# Mutational analysis of a nanobody designed against a DUF6429 protein

The target was a DUF6429 domain-containing protein, or possibly a single domain of it. The binding site lay mainly on strands and loops, where hydrophobic side chains sat beside serines and acidic residues.

Target sequence: MNNDLREKVKELTLILLYLTSWEEELLDMKYRRSWKGYDFGILDELADDDLISSGHRSKSVAITDAGINKAKVLLKKYEIEVN

Starting nanobody (VHH, 126 residues): QVQLVESGGGLVQAGGSLRLSCAASGNISSIRVMGWYRQTPGSQRELVATILILGGRAAGNTNYVDSVKGRFTISGDNAKNTVYLQMSSLKPEDTAVYYCNLEQRNYGSGSTYDYWGQGTQVTVSS

This is the structural model for those sequences.
Amino acid sequence: MNNDLREKVKELTLILLYLTSWEEELLDMKYRRSWKGYDFGILDELADDDLISSGHRSKSVAITDAGINKAKVLLKKYEIEVN
Amino acid sequence: QVQLVESGGGLVQAGGSLRLSCAASGNISSIRVMGWYRQTPGSQRELVATILILGGRAAGNTNYVDSVKGRFTISGDNAKNTVYLQMSSLKPEDTAVYYCNLEQRNYGSGSTYDYWGQGTQVTVSS
Repeated sequence: MNNDLREKVKELTLILLYLTSWEEELLDMKYRRSWKGYDFGILDELADDDLISSGHRSKSVAITDAGINKAKVLLKKYEIEVN
Repeated sequence: QVQLVESGGGLVQAGGSLRLSCAASGNISSIRVMGWYRQTPGSQRELVATILILGGRAAGNTNYVDSVKGRFTISGDNAKNTVYLQMSSLKPEDTAVYYCNLEQRNYGSGSTYDYWGQGTQVTVSS
């Protein structure tokens, strides 16, 4: 997979993580989680970019503020409407 | 199984600054809320500032009581499992014992638990 295509896969994966995420709350602070249903190498790169947070032995990731903001920008880039 | 150690308190003149630190150790979840509460004798603990932490770097979601907005800043260093409260433009009304708090979800039980530090005294003289 060339770098250009891999970057698109990373972008689409972050979009999917965001779109399939659910909201949780801890001490009145809300955050989003999503299942680890994607290539682990891609998830590791998203975590290295501080877009998601993956815990050891967790079946899910949390999406950071940077990850949510990036996902919203990417939704516009890919012309995906959400309500 | 979580221990919190505060430091950085002390005596400071009004208008001065202090930086509180809270180091966490033990069985710390990647998703947690850490923060600072304060208490004067005869009163309930008051929330001062909280920050949501999502593993790697601090997530940035913060909450402050209105009386400290613009004067106090909470931040985190996840590599050290430590949060800081930078306190500026201190007033005598800020005199209190400041307690560090950590709340996290326990994977085994699914319950949330909170942990408290021993407290550090901040005294602001006129």

All structures and effects described here came from a structure prediction model rather than from measurement, and real binding may differ. Residues were numbered sequentially along each chain, not by an antibody scheme.

In the starting complex, binder I31 and V33 of CDR1, L52 and L54 of CDR2, and E103 and T112 of CDR3 covered a surface that included target L26, L27, M29 and Y31. Binder CDR2 also reached target D50 and S53. Each trial was made from, and compared with, the best design so far.

## 1. T50K + R57V

Introducing T50K + R57V into CDR2 left predicted affinity about the same. Binder T50 had only grazed target M29, whereas lysine packed against it and hydrogen-bonded to the target L27 backbone. Valine at 57 lay against target D50, as arginine had. The mutations could have been individually neutral or have offset each other, and the starting design was retained.

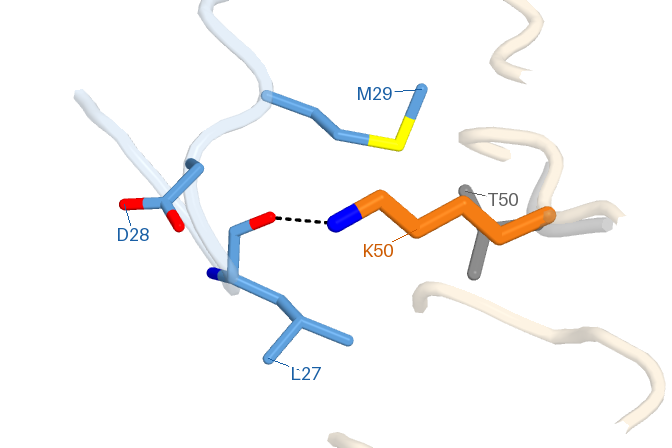
Binder T50K near target L27, D28 and M29, with the old side chain gray, the new one orange and target residues blue. Throughout, dashed lines are the polar contacts of just the one model drawn; the discussion ignores those that don't recur across predictions.

## 2. I31M + G55D

I31M + G55D was predicted to destabilize the complex and was discarded. Binder I31 in CDR1 had rested on target Y31 and R33, while the backbone of binder G55 in CDR2 had hydrogen-bonded to target S53. The mutant could not be placed reliably, so its contacts offered no explanation.

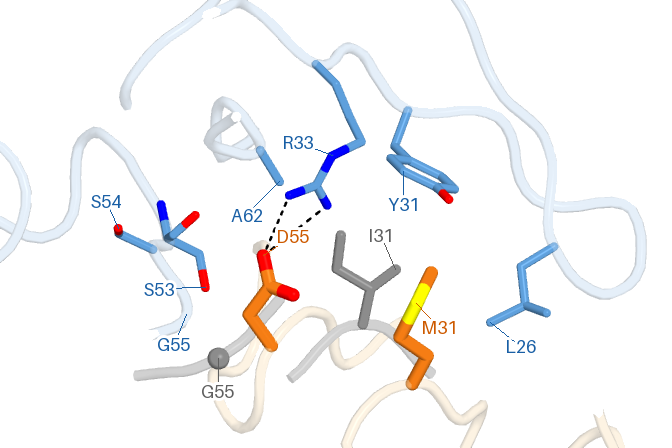
Binder I31M + G55D with target Y31, R33, S53 and neighboring residues.

## 3. L54I + G55Y

The CDR2 pair L54I + G55Y made little difference to predicted affinity and was not kept. Isoleucine preserved leucine's packing on target Y31 and A62 and its backbone hydrogen bond to S53. Tyrosine spread across target S53, S54, G55, S58, V61 and A62, hydrogen-bonding to S58 and S60. The cost of replacing a flexible glycine may have cancelled the value of this wider contact.

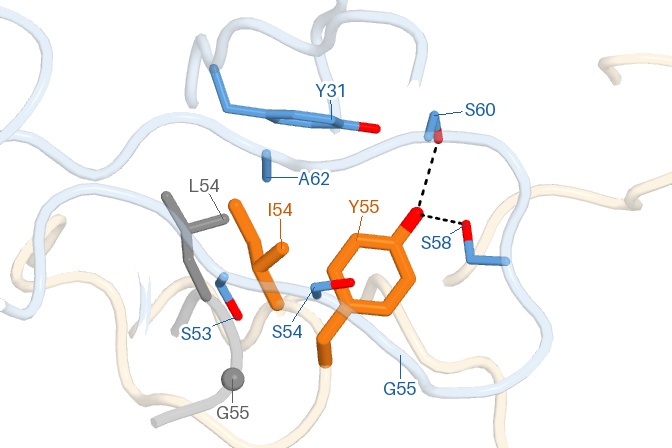
Binder L54I + G55Y with target Y31, S53, S58, S60 and A62.

## 4. V33I + Y107E

With V33I + Y107E, predicted affinity fell, and the starting design remained in place. Binder V33 in CDR1 had nestled against target L26, L27 and M29, and binder Y107 in CDR3 had hydrogen-bonded to target R33. No dependable binding geometry emerged, leaving the roles of added bulk and negative charge unresolved.

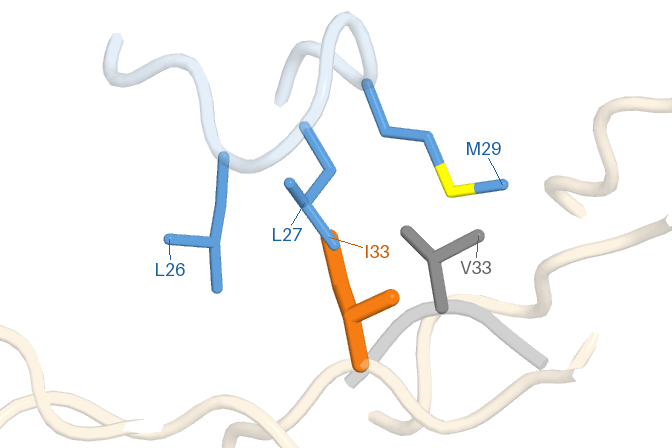
Binder V33I beside target L26, L27 and M29.

## 5. E103V + R105K

E103V + R105K in CDR3 gave a predicted gain in affinity, and both mutations were carried forward. Glutamate at 103 had lain on target L27, whereas valine contacted both L26 and L27. At binder position 105, a hydrogen bond to the target E25 backbone gave way to a salt bridge with target E24. Removing a carboxylate from a hydrophobic surface and pairing opposite charges were both plausible contributors.

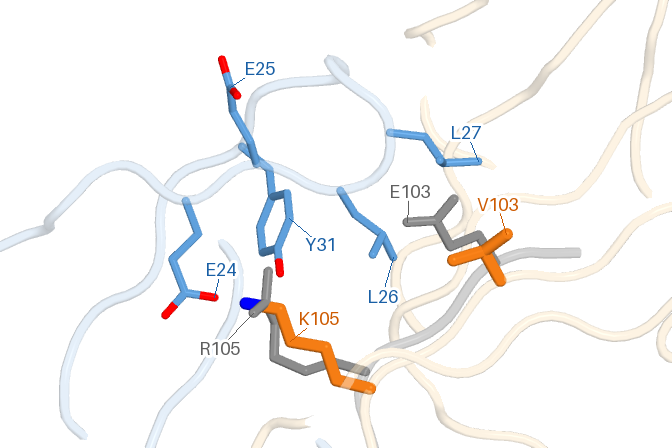
Binder E103V + R105K with target E24, E25, L26 and L27.

## 6. L52Y + G56N

Predicted affinity fell when L52Y + G56N was introduced into CDR2, and the pair was dropped. Binder L52 had packed against target M29 and Y31, while binder G56 had made only slight contact with target S53. Tyrosine may have been too large for the leucine site, but the mutant's position on the target was too uncertain to show this.

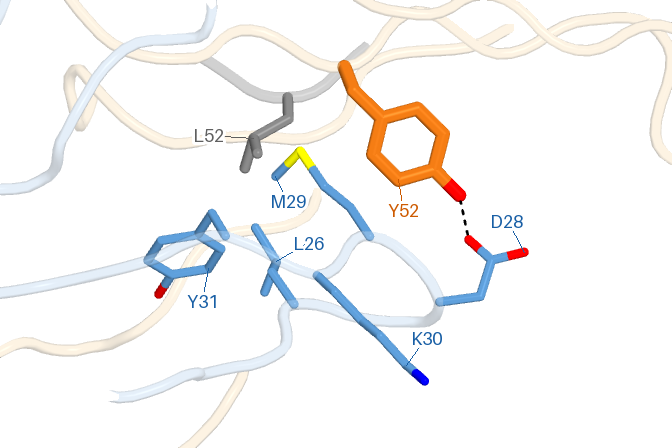
Binder L52Y near target M29, K30 and Y31.

## 7. L52Y + L54E

L52Y + L54E produced a large predicted loss and was rejected. Both CDR2 leucines had contacted target Y31, with binder L52 also touching target M29 and the binder L54 backbone bonding to target S53. Again, no reliable complex was obtained. The steeper loss than in trial 6 suggested that a negative charge suited position 54 poorly.

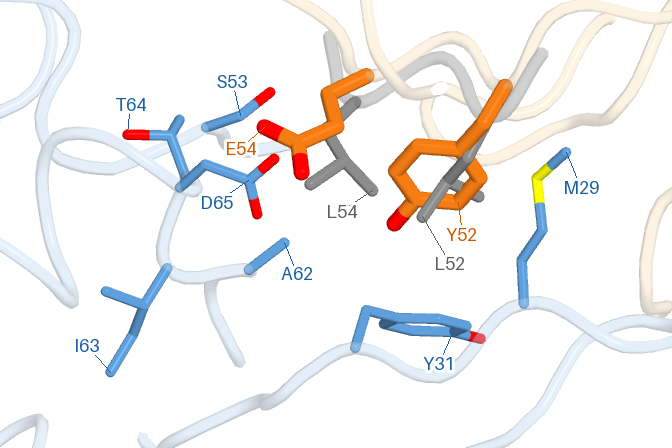
Binder L52Y + L54E with target M29, Y31, S53 and A62 to D65.

## 8. S30H + L54I

S30H + L54I was predicted to stabilize the complex and became part of the best design so far. In CDR1, serine had merely brushed target G55. Histidine packed along target S53, S54 and G55, hydrogen-bonding to S53 and the G55 backbone. Binder I54 kept the contact with target Y31 and added T64, but lacked the backbone bond to S53. Histidine's ability to both pack and bond offered a likely explanation, although its effect was not isolated.

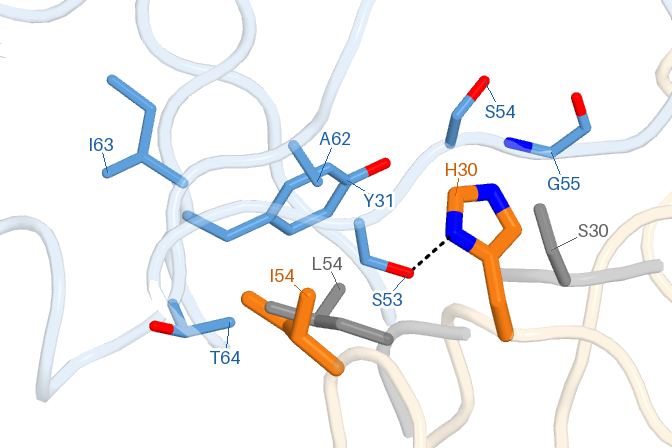
Binder S30H + L54I with target Y31, S53, S54, G55 and T64.

## 9. V33L + G55S

V33L + G55S caused predicted affinity to fall sharply, and neither mutation was kept. Leucine at 33 touched target L26, L27 and M29, just as valine had. Serine at 55 exchanged glycine's marginal contact with target S53 for a hydrogen bond to target D50. These contacts did not explain the loss, which might have reflected side-chain shape or loop strain.

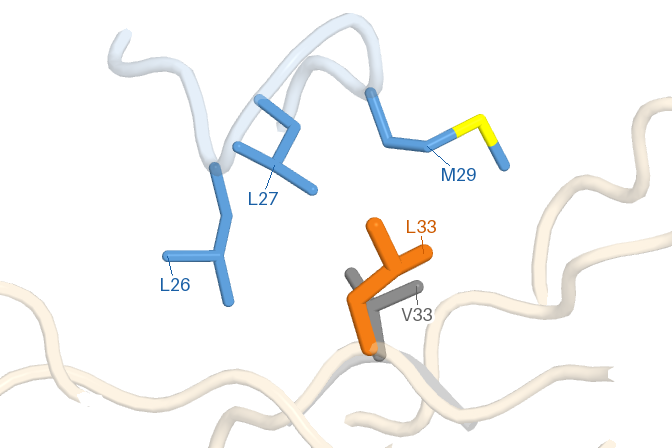
Binder V33L beside target L26, L27 and M29.

## 10. T50K + A59G

Predicted affinity rose with T50K + A59G, and both CDR2 mutations were adopted. As in trial 1, lysine reached further than threonine, packing on target M29 and hydrogen-bonding to the target L27 backbone. Binder position 59 scarcely met target D65 before or after. The contrast with trial 1 could have arisen from retaining binder R57, from glycine's flexibility or from the intervening mutations.

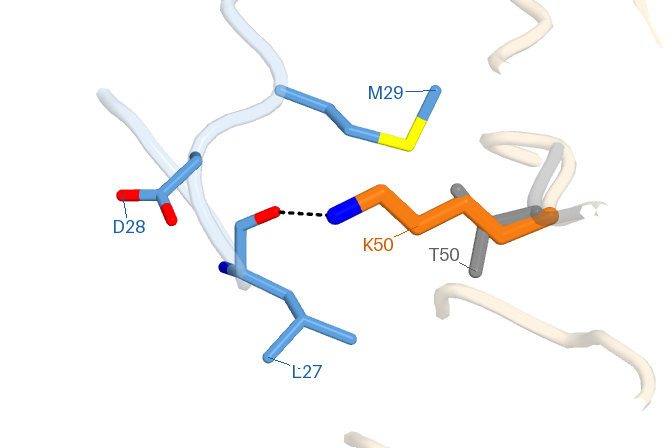
Binder T50K near target L27, D28 and M29.

## 11. L52N + G55T

L52N + G55T in CDR2 was predicted to destabilize the complex strongly and was discarded. Asparagine still touched target M29 and bonded to the target K30 backbone, but lost leucine's packing on Y31. Threonine made no consistent contact where glycine had grazed target S53. Hydrogen bonds from binder H30, G60 and N61 to target S53, D65 and K30, respectively, also disappeared, suggesting a wider disturbance of the interface.

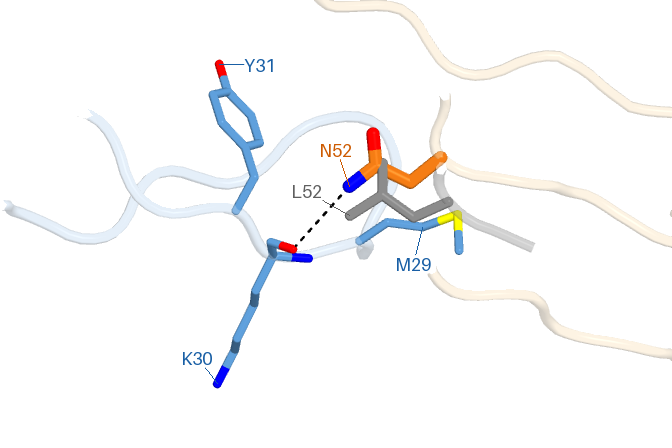
Binder L52N with target M29, K30 and Y31.

## 12. R57L + V103I

R57L + V103I brought a predicted loss and was not retained. By this stage, binder R57 in CDR2 formed a salt bridge with target D50, against which leucine could only pack. In CDR3, valine at 103 was contacting target L27, and isoleucine extended this to L26. The lost charge pair may have outweighed the extra hydrophobic contact.

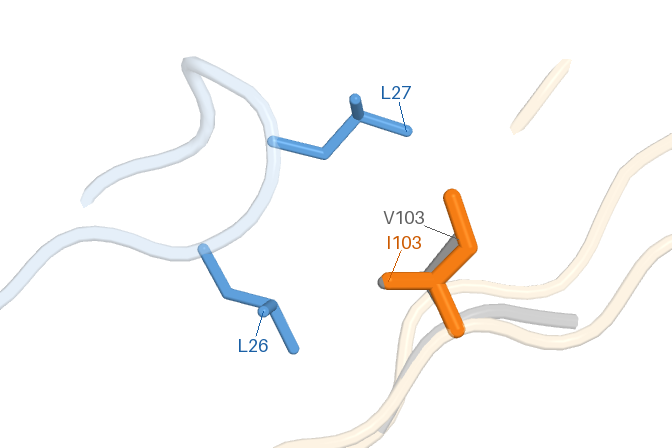
Binder V103I beside target L26 and L27.

## 13. I31S + K50R

After I31S + K50R, predicted affinity fell steeply, so the best design so far was unchanged. Binder I31 had packed on target Y31 and A62, which serine hardly reached, and neighboring binder H30 lost its contacts with target G55. Arginine at 50 preserved lysine's interactions and added packing on target L27. Loosening of CDR1 therefore seemed the likelier cause, though arginine could not be excluded.

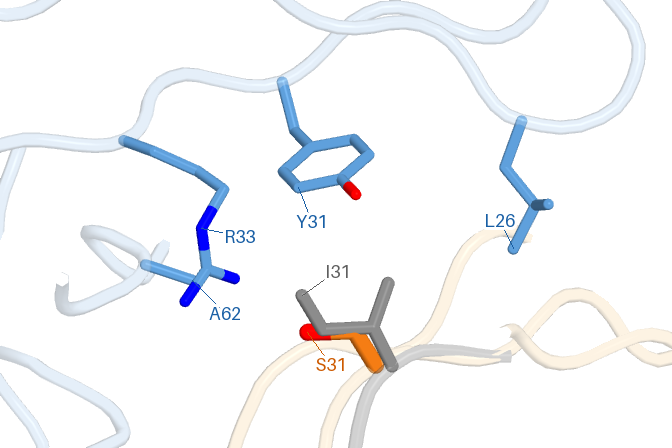
Binder I31S with target L26, Y31, R33 and A62.

## 14. K50V + I54W

A large predicted loss followed K50V + I54W in CDR2, and the pair was rejected. Valine kept contact with target M29 but could not supply lysine's hydrogen bond to the target L27 backbone. Isoleucine at 54 had packed on target Y31 and T64, whereas tryptophan lay against S53, T64 and D65. Its bulk may have shifted the loops, since binder H30 and G60 lost their bonds to target S53 and D65.

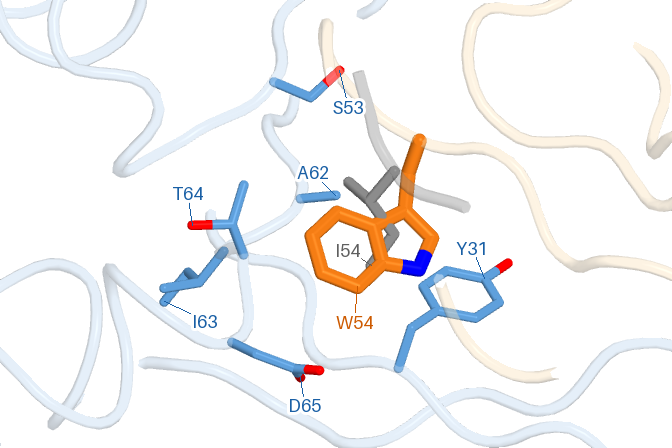
Binder I54W with target Y31, S53, T64 and D65.

## 15. V33I + K50S

V33I + K50S was predicted to destabilize the complex and was set aside. Isoleucine at 33 retained valine's contacts with target L26, L27 and M29. Serine at 50 lost the bond to the target L27 backbone and only skimmed M29, consistent with a need for a longer side chain. A new hydrogen bond between binder N63 and target D28 apparently did not compensate.

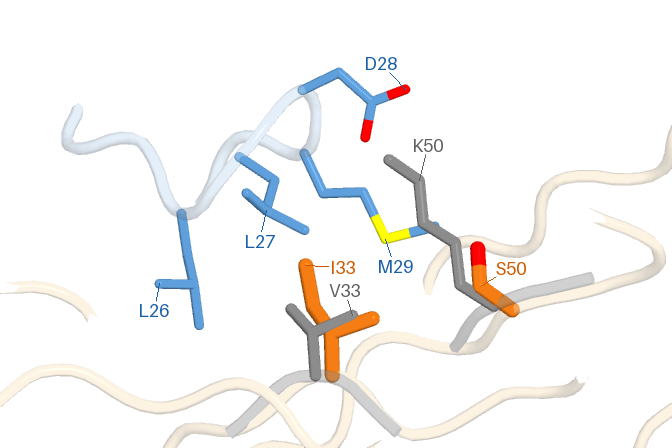
Binder V33I + K50S with target L26, L27, D28 and M29.

## 16. I31V + G55F

Predicted affinity fell markedly with I31V + G55F, which was not carried forward. Valine at 31 kept contact with target Y31 but lost A62. Phenylalanine, replacing a glycine that made little contact, covered target S53, S54, G55, S58, V61 and A62. Binder H30 meanwhile lost its hold on target S53 and S54, suggesting that the two rings competed for the same loop.

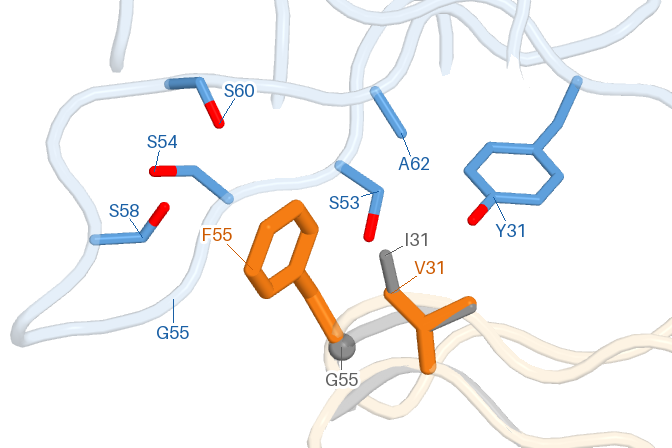
Binder I31V + G55F, with the old binder superimposed on the new pose, near target Y31, S53 to G55, S58 and A62.

## 17. G56P + K105V

G56P + K105V resulted in a predicted loss and was dropped. In CDR2, position 56 traded a faint contact with target D50 for one with S53. In CDR3, binder K105 had come to pack on target L26, which the shorter valine barely reached. Either reduced packing or proline's restriction of the backbone could have been responsible.

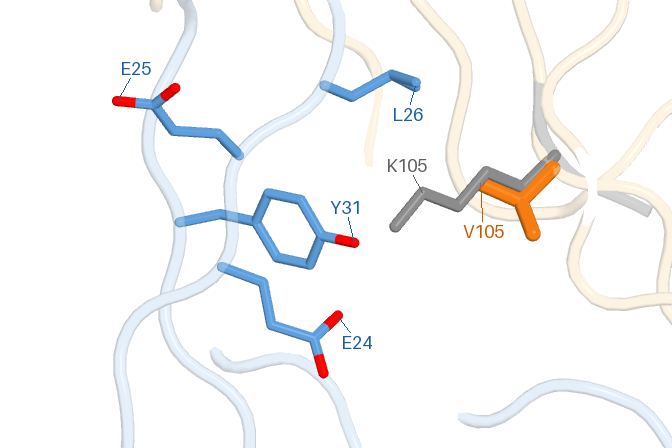
Binder K105V near target E24, E25, L26 and Y31.

## 18. K50W + I54N

The CDR2 combination K50W + I54N was predicted to destabilize the complex greatly and was rejected. Tryptophan packed on target M29 and bonded to D28 instead of the L27 backbone. Asparagine bonded to target S53 and the I63 backbone and still touched T64, but gave up Y31. Binder H30, G60 and N61 lost hydrogen bonds, while binder G56 and K105 gained polar contacts with target D50 and E24. The new polar interactions appeared to be poor substitutes for the earlier packing and bonds.

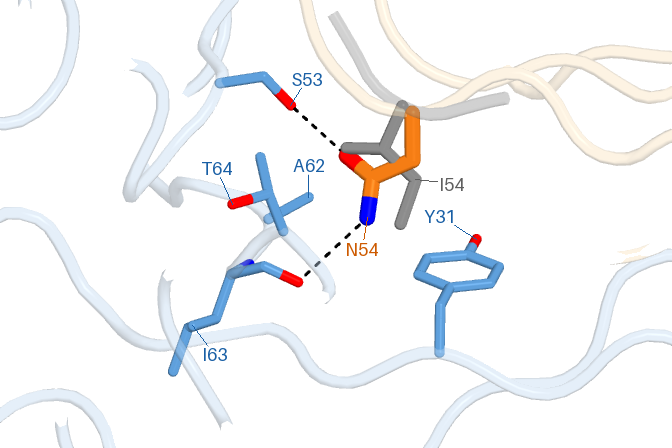
Binder I54N with target Y31, S53, I63 and T64.

## 19. H30K + Y107R

With H30K + Y107R, predicted affinity fell, and neither mutation was adopted. In CDR1, lysine bonded to the target S54 backbone but lacked histidine's packing and hydrogen bonds along target S53 to G55. Binder position 107 in CDR3 had no persistent contact as either residue, so removal of the histidine ring was the more plausible cause.

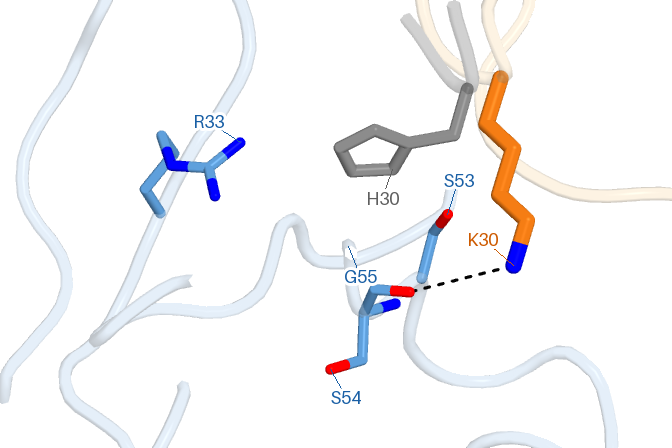
Binder H30K with target R33, S53, S54 and G55.

## Final design

The best design overall came from trial 10 and carried S30H + T50K + L54I + A59G + E103V + R105K. It showed a large predicted gain in affinity over the starting nanobody, and its interface was modelled with confidence.

Final sequence: QVQLVESGGGLVQAGGSLRLSCAASGNISHIRVMGWYRQTPGSQRELVAKILIIGGRAGGNTNYVDSVKGRFTISGDNAKNTVYLQMSSLKPEDTAVYYCNLVQKNYGSGSTYDYWGQGTQVTVSS

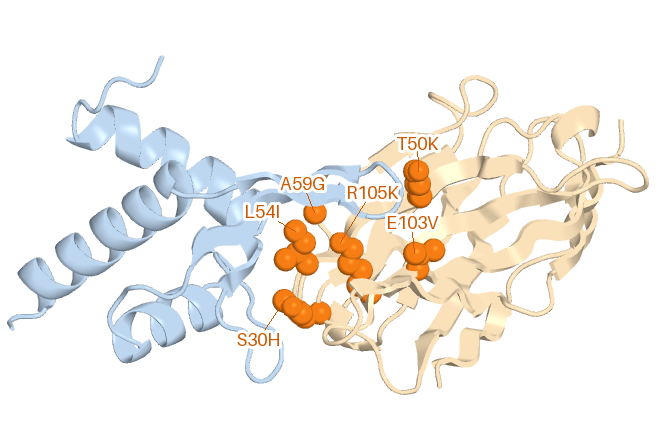
The whole final complex, with the target pale blue, the binder pale orange and side chains that differ from the start as orange spheres.

## What the predictions favored

The predictions favored medium-sized aliphatic side chains over the target's hydrophobic surface. Binder V33 covered target L26, L27 and M29, binder V103 rested on target L27, and binder I31, L52 and I54 gathered around target Y31.

Around this core, they favored polar residues with specific partners. Binder H30 packed and bonded along target S53 to G55, and binder K50 reached across target M29 to the L27 backbone. Binder R57 paired with target D50, while binder K105 lay on target L26. Binder framework residues G60 and N61 added hydrogen bonds to target D65 and the K30 backbone.

Because mutations were made in pairs, preferences at single positions remained inferences. Within that limit, the predictions argued against shrinking binder position 31, enlarging 33, replacing H30, K50 or L52, and placing polar, charged or very bulky residues at 54. No variant that replaced binder G55 or G56 gave a predicted gain. New contacts were generally unfavorable when they came at the expense of packing on target Y31 or the interactions of binder H30.